# Mutations in an antibody Fv against DNA polymerase V

Target, DNA polymerase V from Enterobacterales: MARRGDEAWAFQLARKRKPTGRWTVAVVDFLRELQKVGFDWSPRQANDYINYYQDAWRVLDEGEYGLNTYYKYNMNH

Starting Fv, numbered sequentially along each chain: VH: QVQLVQSGAEVKKPGASVKVSCKASGYTFSDSPFHWVRQAPGQGLEWMGYIVPSRGKIKYNEKFKGKATMTSDTSASTAYMELSSLRSDDTAVYYCARPEGLKGSFAYWGQGTTVTVSS VL: DIVMTQSPSTLSASVGDRVTITCKASQSIYNYLAWYQQKPGKAPKLLISDASKLQSGVPSRFSGSGSGTEFTLTISSLQPDDFATYFCQQDHKKPYTFGQGTKLEIK

Co-folded model of the target and the binder:
């Protein structure tokens, strides 16, 4: 059962840290975490959430069906 | 009922500016983006961009960068779009539009604001 | 930008006819396609989202199909209220783009 704020929590849970220290989020992982908290989103909805509401993330790779991967960039530059 | 009400028609001379407003009411969509779409006379629809009211995040269609400036006043549930350095080919109906939830298709449309640019 | 191309540009038909409007995308948009109806002097009205999902309050004679690059809007039995201009729209990538429109006229 989904509650307000659970989508932001799902996004935090979907983050992965690369050996280089860079944070990434794959939309496939984000959708998986969203399902655990009761959100049945499409890839397009997940991408729009990131673009609208998550700061400092850029597309790293575009995937089929919109299953993109994002990386967190340094905003200090 | 969800409604988008736009400001009235405008007649402007070339070189002037115009600011169109779009007030949302009856909503559960306070964080939903406002999109702007234009339609020149007898022409199709062109997506101009969006603004997210709560965060002020904006995405412009590159075609309209420098022409359009989008702002919002979240306390008034109102989005604005200013068009600068008007030319005759800016004559169009300008719509605000909002999706239901996180969709890219627009369930809600303002009535449109006709901007006419003539000498 | 993804170019959306509709055919035909104008369609003449009679009440009761089955009509089909086609929309083609310049690259795959999967199922991220919407259809709108617009009457003169009015804002567009959303009919179909995600290629085939009928919006609430839209008559069941409207249906959509397709995926990838080719999509169709079908009106199974044309009614007087259906004479309008129809637009497709992709919502896969920004900038979102619309087809040029299909004007459906009474024969």
């Amino acid at each position: 059962m989904a509650r307000r704020g659970d989508e932001a929590w799902a996004f935090q849970l979907a983050r992965k840290r690369k050996p280089t220290g860079r944070w990434t989020v794959a939309v496939v992982d984000f959708l998986r975490e969203l399902q655990k908290v009761g959100f049945d989103w499409s890839p397009r909805q997940a991408n729009d959430y990131i673009n609208y509401y998550q700061d400092a993330w850029r597309v790293l790779d575009e995937g089929e069906y919109g299953l993109n991967t994002y990386y967190k960039y340094n905003m200090n530059h | 009922q969800v409604q988008l009400v736009q400001s009235g028609a405008e007649v402007k001379k070339p070189g002037a500016s115009v600011k169109v407003s779009c007030k949302a009411s009856g909503y559960t969509f306070s964080d939903s983006p406002f999109h702007w779409v234009r339609q020149a006379p007898g022409q199709g629809l062109e997506w101009m961009g969006y603004i997210v009211p709560s965060r002020g995040k904006i995405k412009y269609n590159e075609k309209f960068k420098g022409k359009a400036t989008m702002t919002s006043d979240t306390s008034a549930s109102t989005a604005y779009m200013e068009l600068s350095s008007l030319r005759s080919d800016d004559t169009a109906v300008y719509y605000c539009a909002r999706p239901e939830g996180l969709k890219g298709s627009f369930a809600y449309w303002g009535q449109g604001t006709t901007v006419t640019v003539s000498s | 930008d993804i170019v959306m191309t509709q055919s035909p540009s104008t369609l003449s038909a009679s009440v009761g006819d089955r009509v089909t409007i086609t929309c083609k995308a310049s690259q795959s948009i999967y199922n991220y396609l919407a259809w709108y109806q617009q009457k003169p002097g009015k804002a567009p009205k959303l009919l179909i989202s995600d290629a085939s999902k009928l919006q609430s309050g839209v008559p069941s004679r409207f249906s959509g199909s397709g995926s990838g690059t080719e999509f169709t809007l079908t009106i199974s039995s044309l009614q007087p209220d259906d004479f309008a201009t129809y637009f497709c729209q992709q919502d896969h990538k920004k900038p979102y783009t619309f087809g040029q429109g299909t004007k459906l006229e009474i024969k």

All structures and outcomes were computed rather than measured, with each effect judged by comparing predicted interfaces.

## Trial 1: light-chain Y32W

With light-chain Y32W in place, predicted binding was weaker than for the starting design. In CDR-L1, the tyrosine had rested against target R44 and Y65 and hydrogen-bonded to the Y65 backbone. The mutant could not be placed reliably, so its contacts offered no explanation.

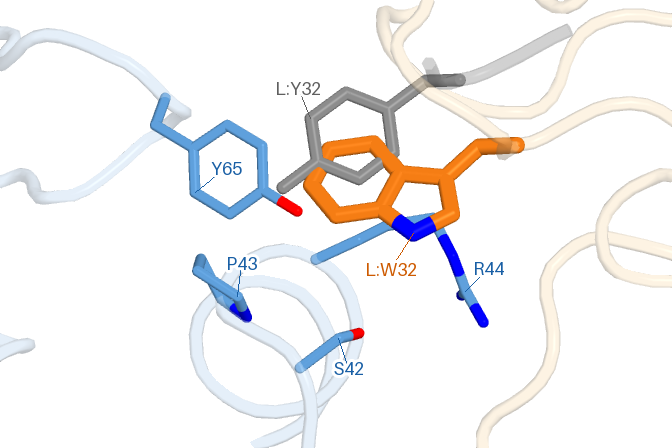
Light-chain Y32W near target R44 and Y65, with the old side chain gray, the new one orange and target residues blue. Throughout, dashed lines are the polar contacts of just the one model drawn; some don't hold up in repeat predictions, and the text doesn't count them.

## Trial 2: light-chain D91E

Light-chain D91E was a predicted improvement on the starting design and was carried forward. This CDR-L3 residue kept its salt bridge to target R44 and now also packed against it, perhaps because glutamate reaches farther. Heavy-chain L102 lost its backbone hydrogen bond to that arginine.

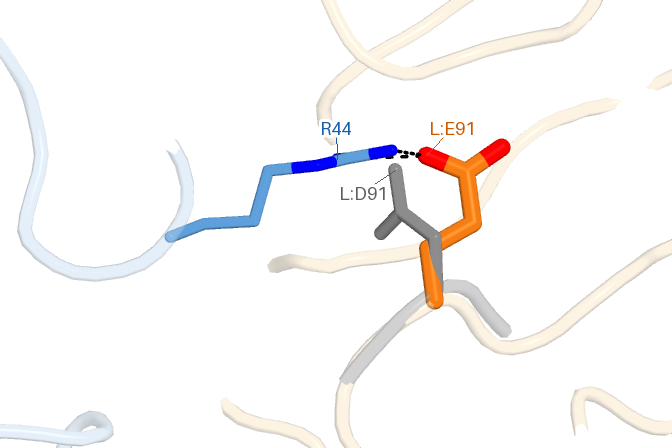
Light-chain D91E beside target R44.

## Trial 3: heavy-chain H35K and light-chain K93G

Given heavy-chain H35K and light-chain K93G, the Fv was expected to bind far worse than the best design so far. H35 in CDR-H1 had hydrogen-bonded to target Y52, and K93 in CDR-L3 had formed a salt bridge with target E62. No dependable pose emerged, and neither mutation could be blamed separately.

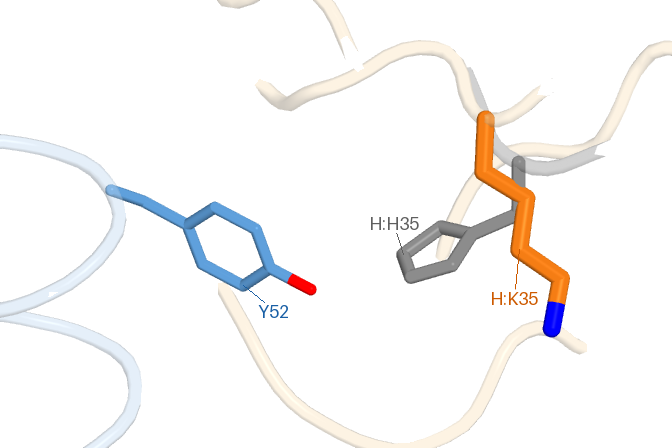
Heavy-chain H35K beside target Y52.

## Trial 4: heavy-chain P99E

Heavy-chain P99E left the Fv with tighter predicted binding than the best design so far and was kept. The CDR-H3 proline had made no consistent target contact, whereas glutamate packed against target Y52 and hydrogen-bonded to it. These gains apparently outweighed placing a negative charge near target D48.

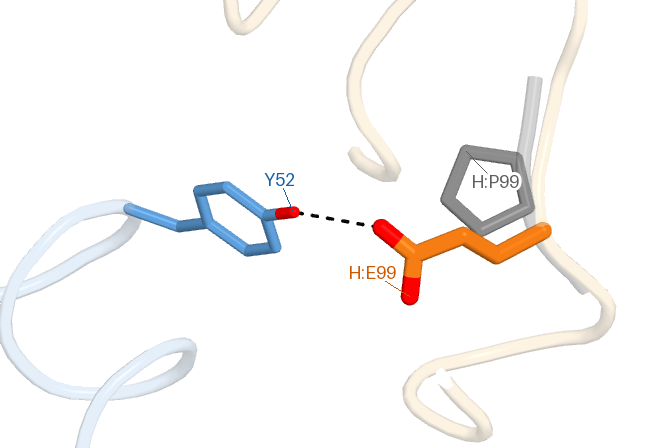
Heavy-chain P99E next to target Y52.

## Trial 5: light-chain Y30W and Y96Q

Light-chain Y30W and Y96Q were estimated to boost binding over the best design so far, and both were kept. At CDR-L1 position 30, tryptophan lay against target E64 and Y65 as tyrosine had. Y96 in CDR-L3 had only grazed target R44 and D48, and glutamine made no lasting contact.

Heavy-chain L102 regained its backbone hydrogen bond to target R44, while light-chain E91 lost its salt bridge there. The broader ring may have packed better, but neither mutation was tested alone.

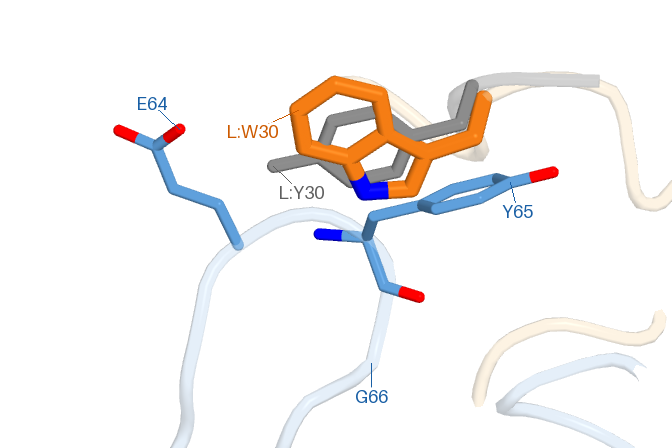
Light-chain Y30W with target E64, Y65 and G66.

## Trial 6: heavy-chain G104K

When heavy-chain G104K was introduced into the best design so far, predicted binding was greatly weakened. The CDR-H3 glycine had just brushed target R44 and D48. Lysine may have been too bulky there, though the mutant's placement was too uncertain to tell.

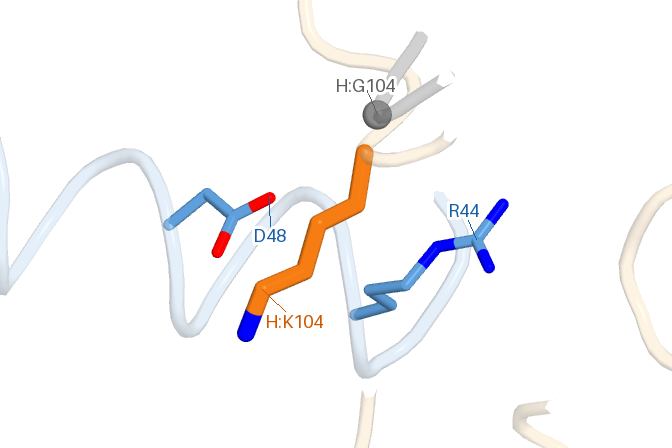
Heavy-chain G104K near target R44 and D48.

## Trial 7: heavy-chain L102W

With heavy-chain L102W in place, modelled binding was much weaker than for the best design so far. The CDR-H3 leucine had nestled among target W41, Q45, D48, Y49 and Y52, with a backbone hydrogen bond to R44.

Tryptophan instead packed against target W41, Y52 and Y53, and the backbone bond moved to Q45. Heavy-chain E99 also stopped packing against target Y52. The rigid ring probably fitted this helical surface less well than leucine.

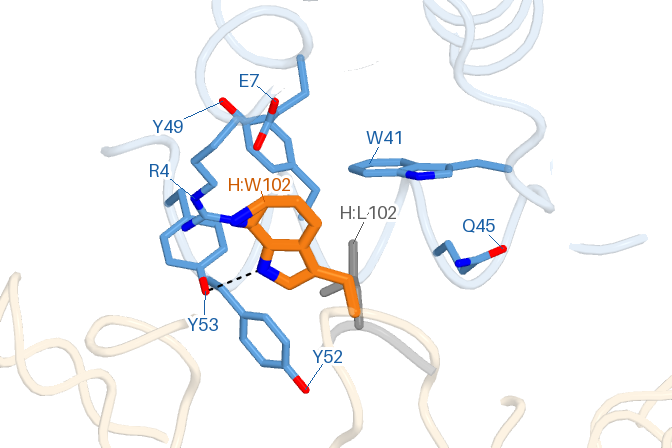
Heavy-chain L102W among target W41, Q45, Y49, Y52 and Y53.

## Trial 8: heavy-chain K103D and light-chain K94H

Heavy-chain K103D with light-chain K94H was a large predicted regression from the best design so far. CDR-H3 position 103 kept its backbone hydrogen bond to target R44, but neighboring heavy-chain L102 lost its own. In CDR-L3, histidine gave up lysine's salt bridge to target D48. Both mutations made the Fv less positive near that aspartate, a plausible shared cost.

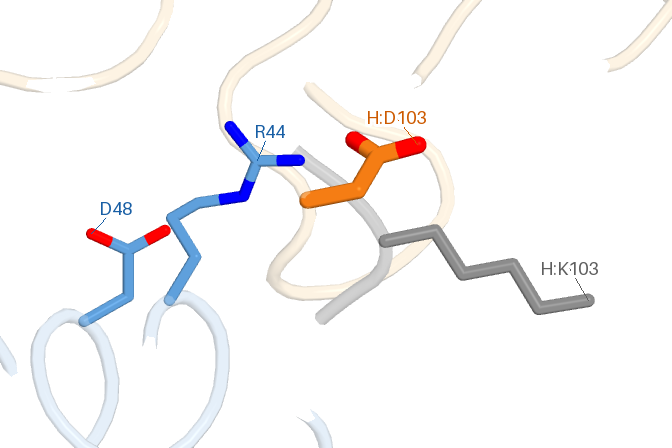
Heavy-chain K103D with target R44 and D48.

## Trial 9: heavy-chain K103F and light-chain Y32D

Given heavy-chain K103F and light-chain Y32D, the Fv was predicted to bind worse than the best design so far. Heavy-chain F103 traded a backbone hydrogen bond to target R44 for packing against W41, Q45 and D48. Light-chain D32 still touched target R44 but lost Y65.

Contacts with target Y53 shifted from heavy-chain D31 and V52 to heavy-chain S32 and L102, and that leucine left target W41. The rearrangement could not be assigned to either mutation.

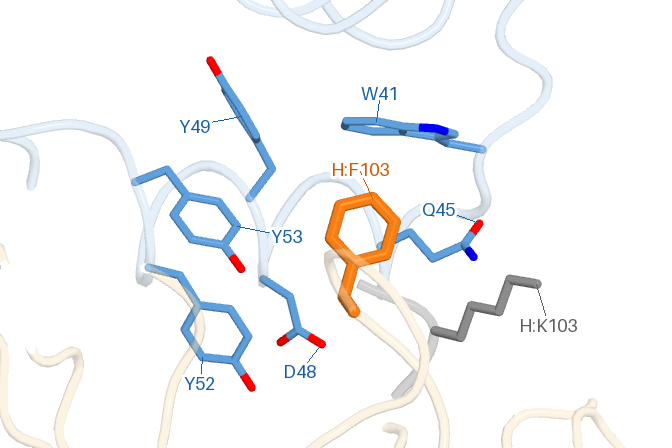
Heavy-chain K103F near target W41, Q45 and D48, with the old binder laid onto the new pose.

## Trial 10: heavy-chain H35W

Heavy-chain H35W left the Fv with looser computed binding than the best design so far. Tryptophan packed against target Y52 but lacked histidine's hydrogen bond to it. Heavy-chain E99 lost its packing on that tyrosine, and heavy-chain K57 its hydrogen bond to the target Q54 backbone, suggesting that the larger ring disturbed the fit.

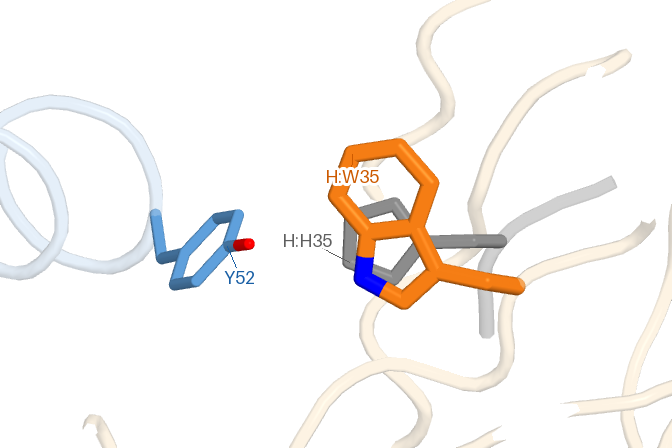
Heavy-chain H35W beside target Y52.

## Trial 11: heavy-chain Y50G

Heavy-chain Y50G was estimated to diminish binding sharply relative to the best design so far. Removing this CDR-H2 ring ended its packing against target Y52, and heavy-chain E99 lost hold of the same residue. Heavy-chain K59 and light-chain K94 made contact there instead, but flexible lysines seemed poor substitutes for an aromatic wall.

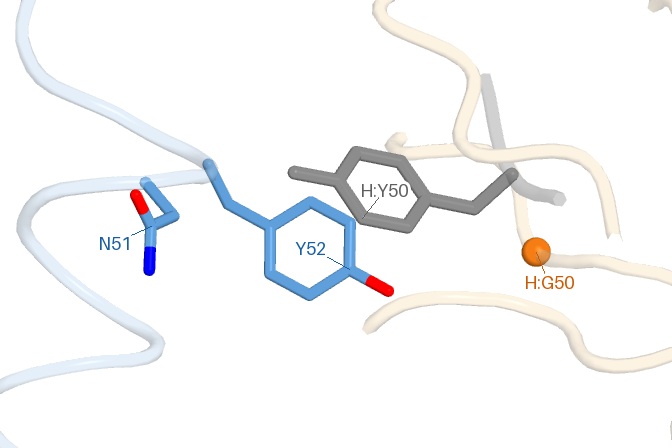
Heavy-chain Y50G near target N51 and Y52.

## Trial 12: light-chain Y32F

When light-chain Y32F was introduced into the best design so far, predicted binding was weakened. Phenylalanine still packed against target R44 and Y65 and added G66, but the hydrogen bond to the Y65 backbone disappeared. Heavy-chain L102 also lost contact with target Q45. The tyrosine hydroxyl therefore appeared to matter.

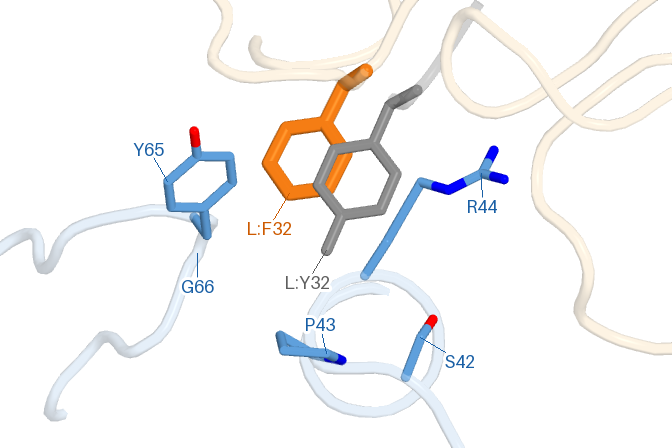
Light-chain Y32F with target R44, Y65 and G66.

## Trial 13: heavy-chain G104I

With heavy-chain G104I in place, computed binding was far weaker than for the best design so far. Isoleucine only skimmed target R44, and heavy-chain L102 lost its backbone hydrogen bond to that residue. Since charged and hydrophobic replacements both fared badly, the loop probably depended on glycine's small size or backbone freedom.

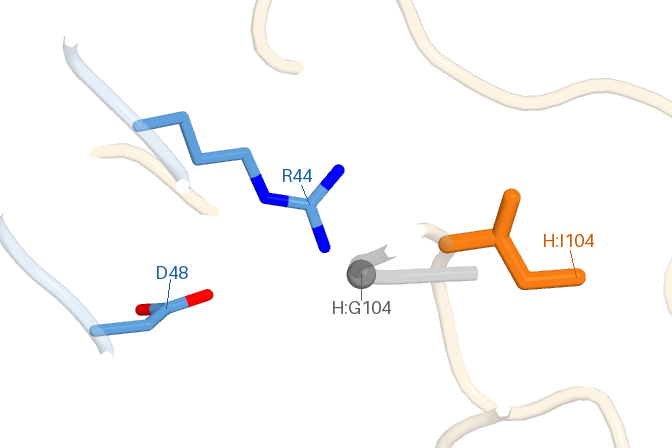
Heavy-chain G104I near target R44 and D48.

## Trial 14: heavy-chain K57F and light-chain E91Q

Heavy-chain K57F with light-chain E91Q marked a steep predicted decline from the best design so far. K57 in CDR-H2 had hydrogen-bonded to the backbone of target N51 and Q54, which a phenylalanine side chain cannot do. Light-chain E91 had been in only marginal contact with target R44. The mutant had no trustworthy pose, and the two effects could not be separated.

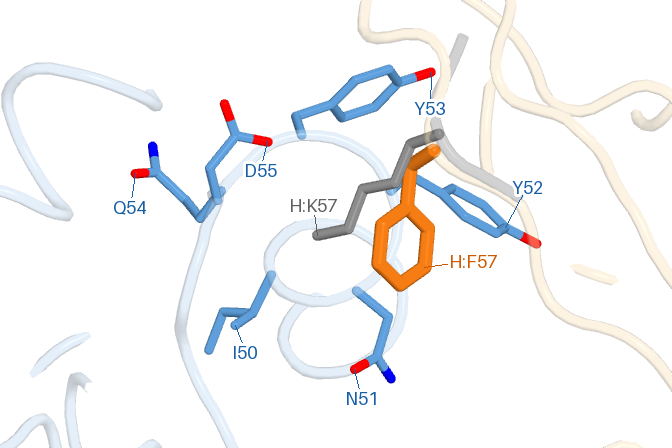
Heavy-chain K57F near target N51 and Q54, with the variant laid onto the earlier design's pose.

## Trial 15: light-chain Y32G

Given light-chain Y32G, the Fv was expected to bind worse than the best design so far. Glycine retained none of tyrosine's contacts with target R44 and Y65. Light-chain W30 also lost target E64, and light-chain K93 its salt bridge to target E62, so the tyrosine may have steadied the surrounding patch.

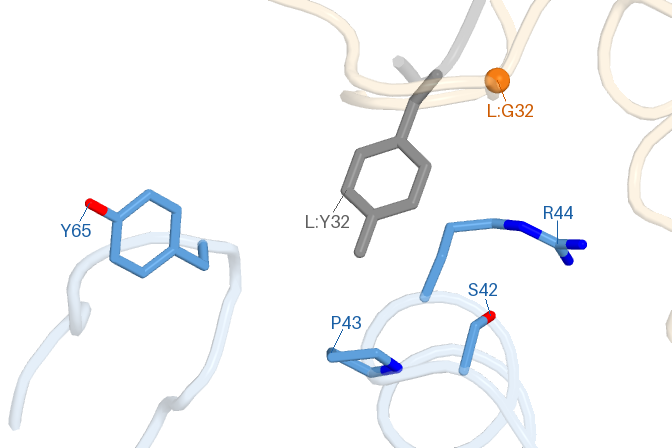
Light-chain Y32G beside target R44 and Y65.

## Trial 16: heavy-chain R55T and G104L

Heavy-chain R55T and G104L left predicted binding much looser than for the best design so far. R55 in CDR-H2 had formed a salt bridge with target D55, packed against Y53 and hydrogen-bonded to its backbone. Threonine offered only a hydrogen bond to the target Y52 backbone.

Heavy-chain L104 scarcely reached target R44, the pose shifted, and heavy-chain L102 lost contacts with target R44, D48 and Y49. Judging from earlier trials, replacing the glycine could have been enough.

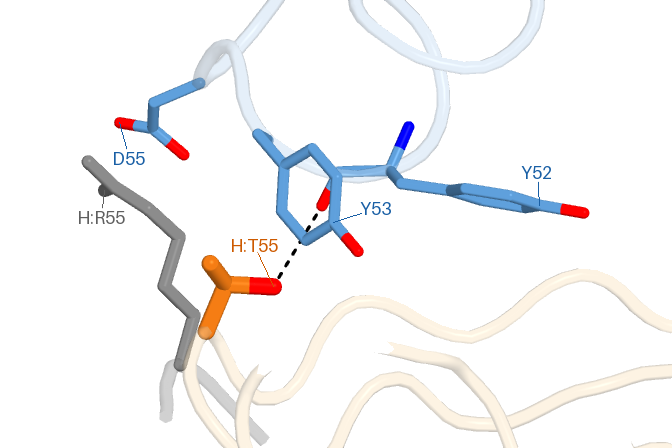
Heavy-chain R55T with target Y52, Y53 and D55.

## Trial 17: heavy-chain V52I and light-chain Y32D

Heavy-chain V52I and light-chain Y32D were estimated to reduce binding relative to the best design so far. The CDR-H2 valine had touched target Y52 and Y53, whereas isoleucine touched only Y52. Light-chain D32 again kept target R44 but lost Y65, which light-chain H92 now contacted. Either mutation could have contributed.

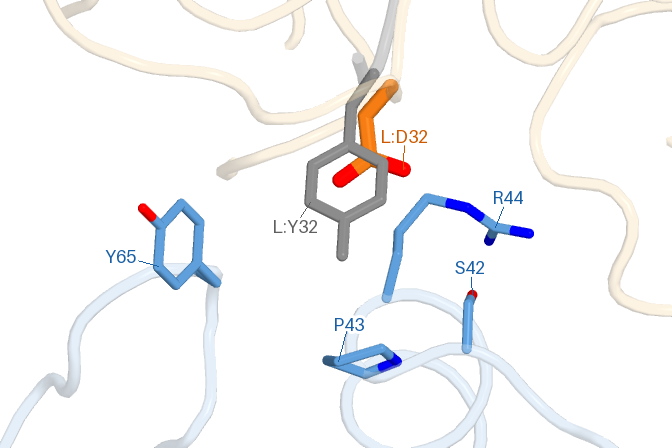
Light-chain Y32D near target R44 and Y65.

## Trial 18: heavy-chain D31S and light-chain Y32F

When heavy-chain D31S and light-chain Y32F were introduced into the best design so far, modelled binding was weakened. In CDR-H1, serine kept the backbone hydrogen bond to target Y53 but lost aspartate's packing against it. Light-chain F32 again lacked the bond to the target Y65 backbone. Because Y32F had been unfavorable alone, the effect of D31S remained unclear.

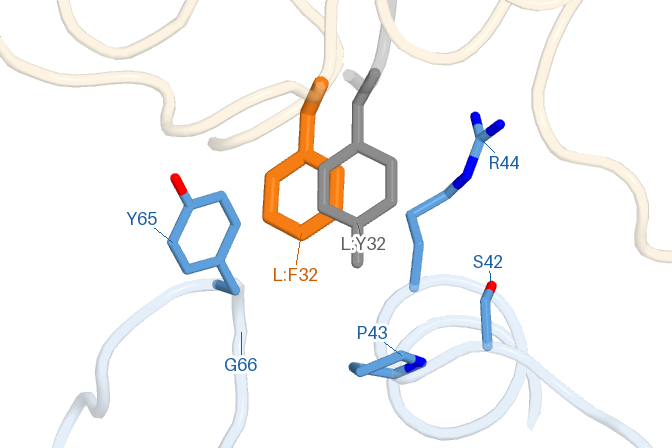
Light-chain Y32F beside target R44, Y65 and G66.

## Heavy-chain P99E with light-chain Y30W, D91E and Y96Q

The best design overall carried these four mutations. It was predicted to bind far better than the starting design, with moderate confidence in its interface.

Final Fv: VH: QVQLVQSGAEVKKPGASVKVSCKASGYTFSDSPFHWVRQAPGQGLEWMGYIVPSRGKIKYNEKFKGKATMTSDTSASTAYMELSSLRSDDTAVYYCAREEGLKGSFAYWGQGTTVTVSS VL: DIVMTQSPSTLSASVGDRVTITCKASQSIWNYLAWYQQKPGKAPKLLISDASKLQSGVPSRFSGSGSGTEFTLTISSLQPDDFATYFCQQEHKKPQTFGQGTKLEIK

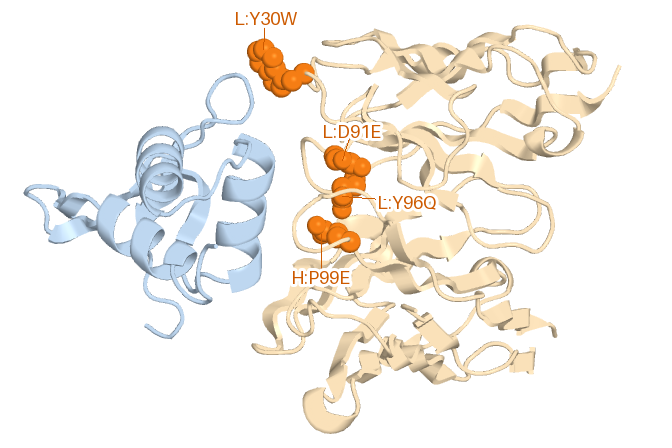
The whole final complex, with the target pale blue, the binder pale orange and side chains that differ from the start as orange spheres.

## What the predictions favored

The predictions favored surrounding target Y52 with heavy-chain residues: an aromatic ring at 50, compact packing from P33 and V52, and hydrogen bonds from H35 and E99. Heavy-chain R55 and K57 supplied long, basic side chains that bonded to the nearby target backbone, though each was only mutated in a pair. CDR-H3 did best with leucine at 102 against the target helix and glycine at 104.

In the light chain, the predictions favored tyrosine at 32, hydroxyl included, for target R44 and Y65. They also preferred light-chain W30 paired with Q96, and glutamate over aspartate at light-chain 91, although its salt bridge did not persist. Light-chain K93 and K94 matched the negative charges of target E62 and D48.

The mutations to avoid, by these predictions, were bulky side chains at heavy-chain 104, tryptophan at heavy-chain 35 or 102, removal of the heavy-chain Y50 ring, and replacement of light-chain Y32.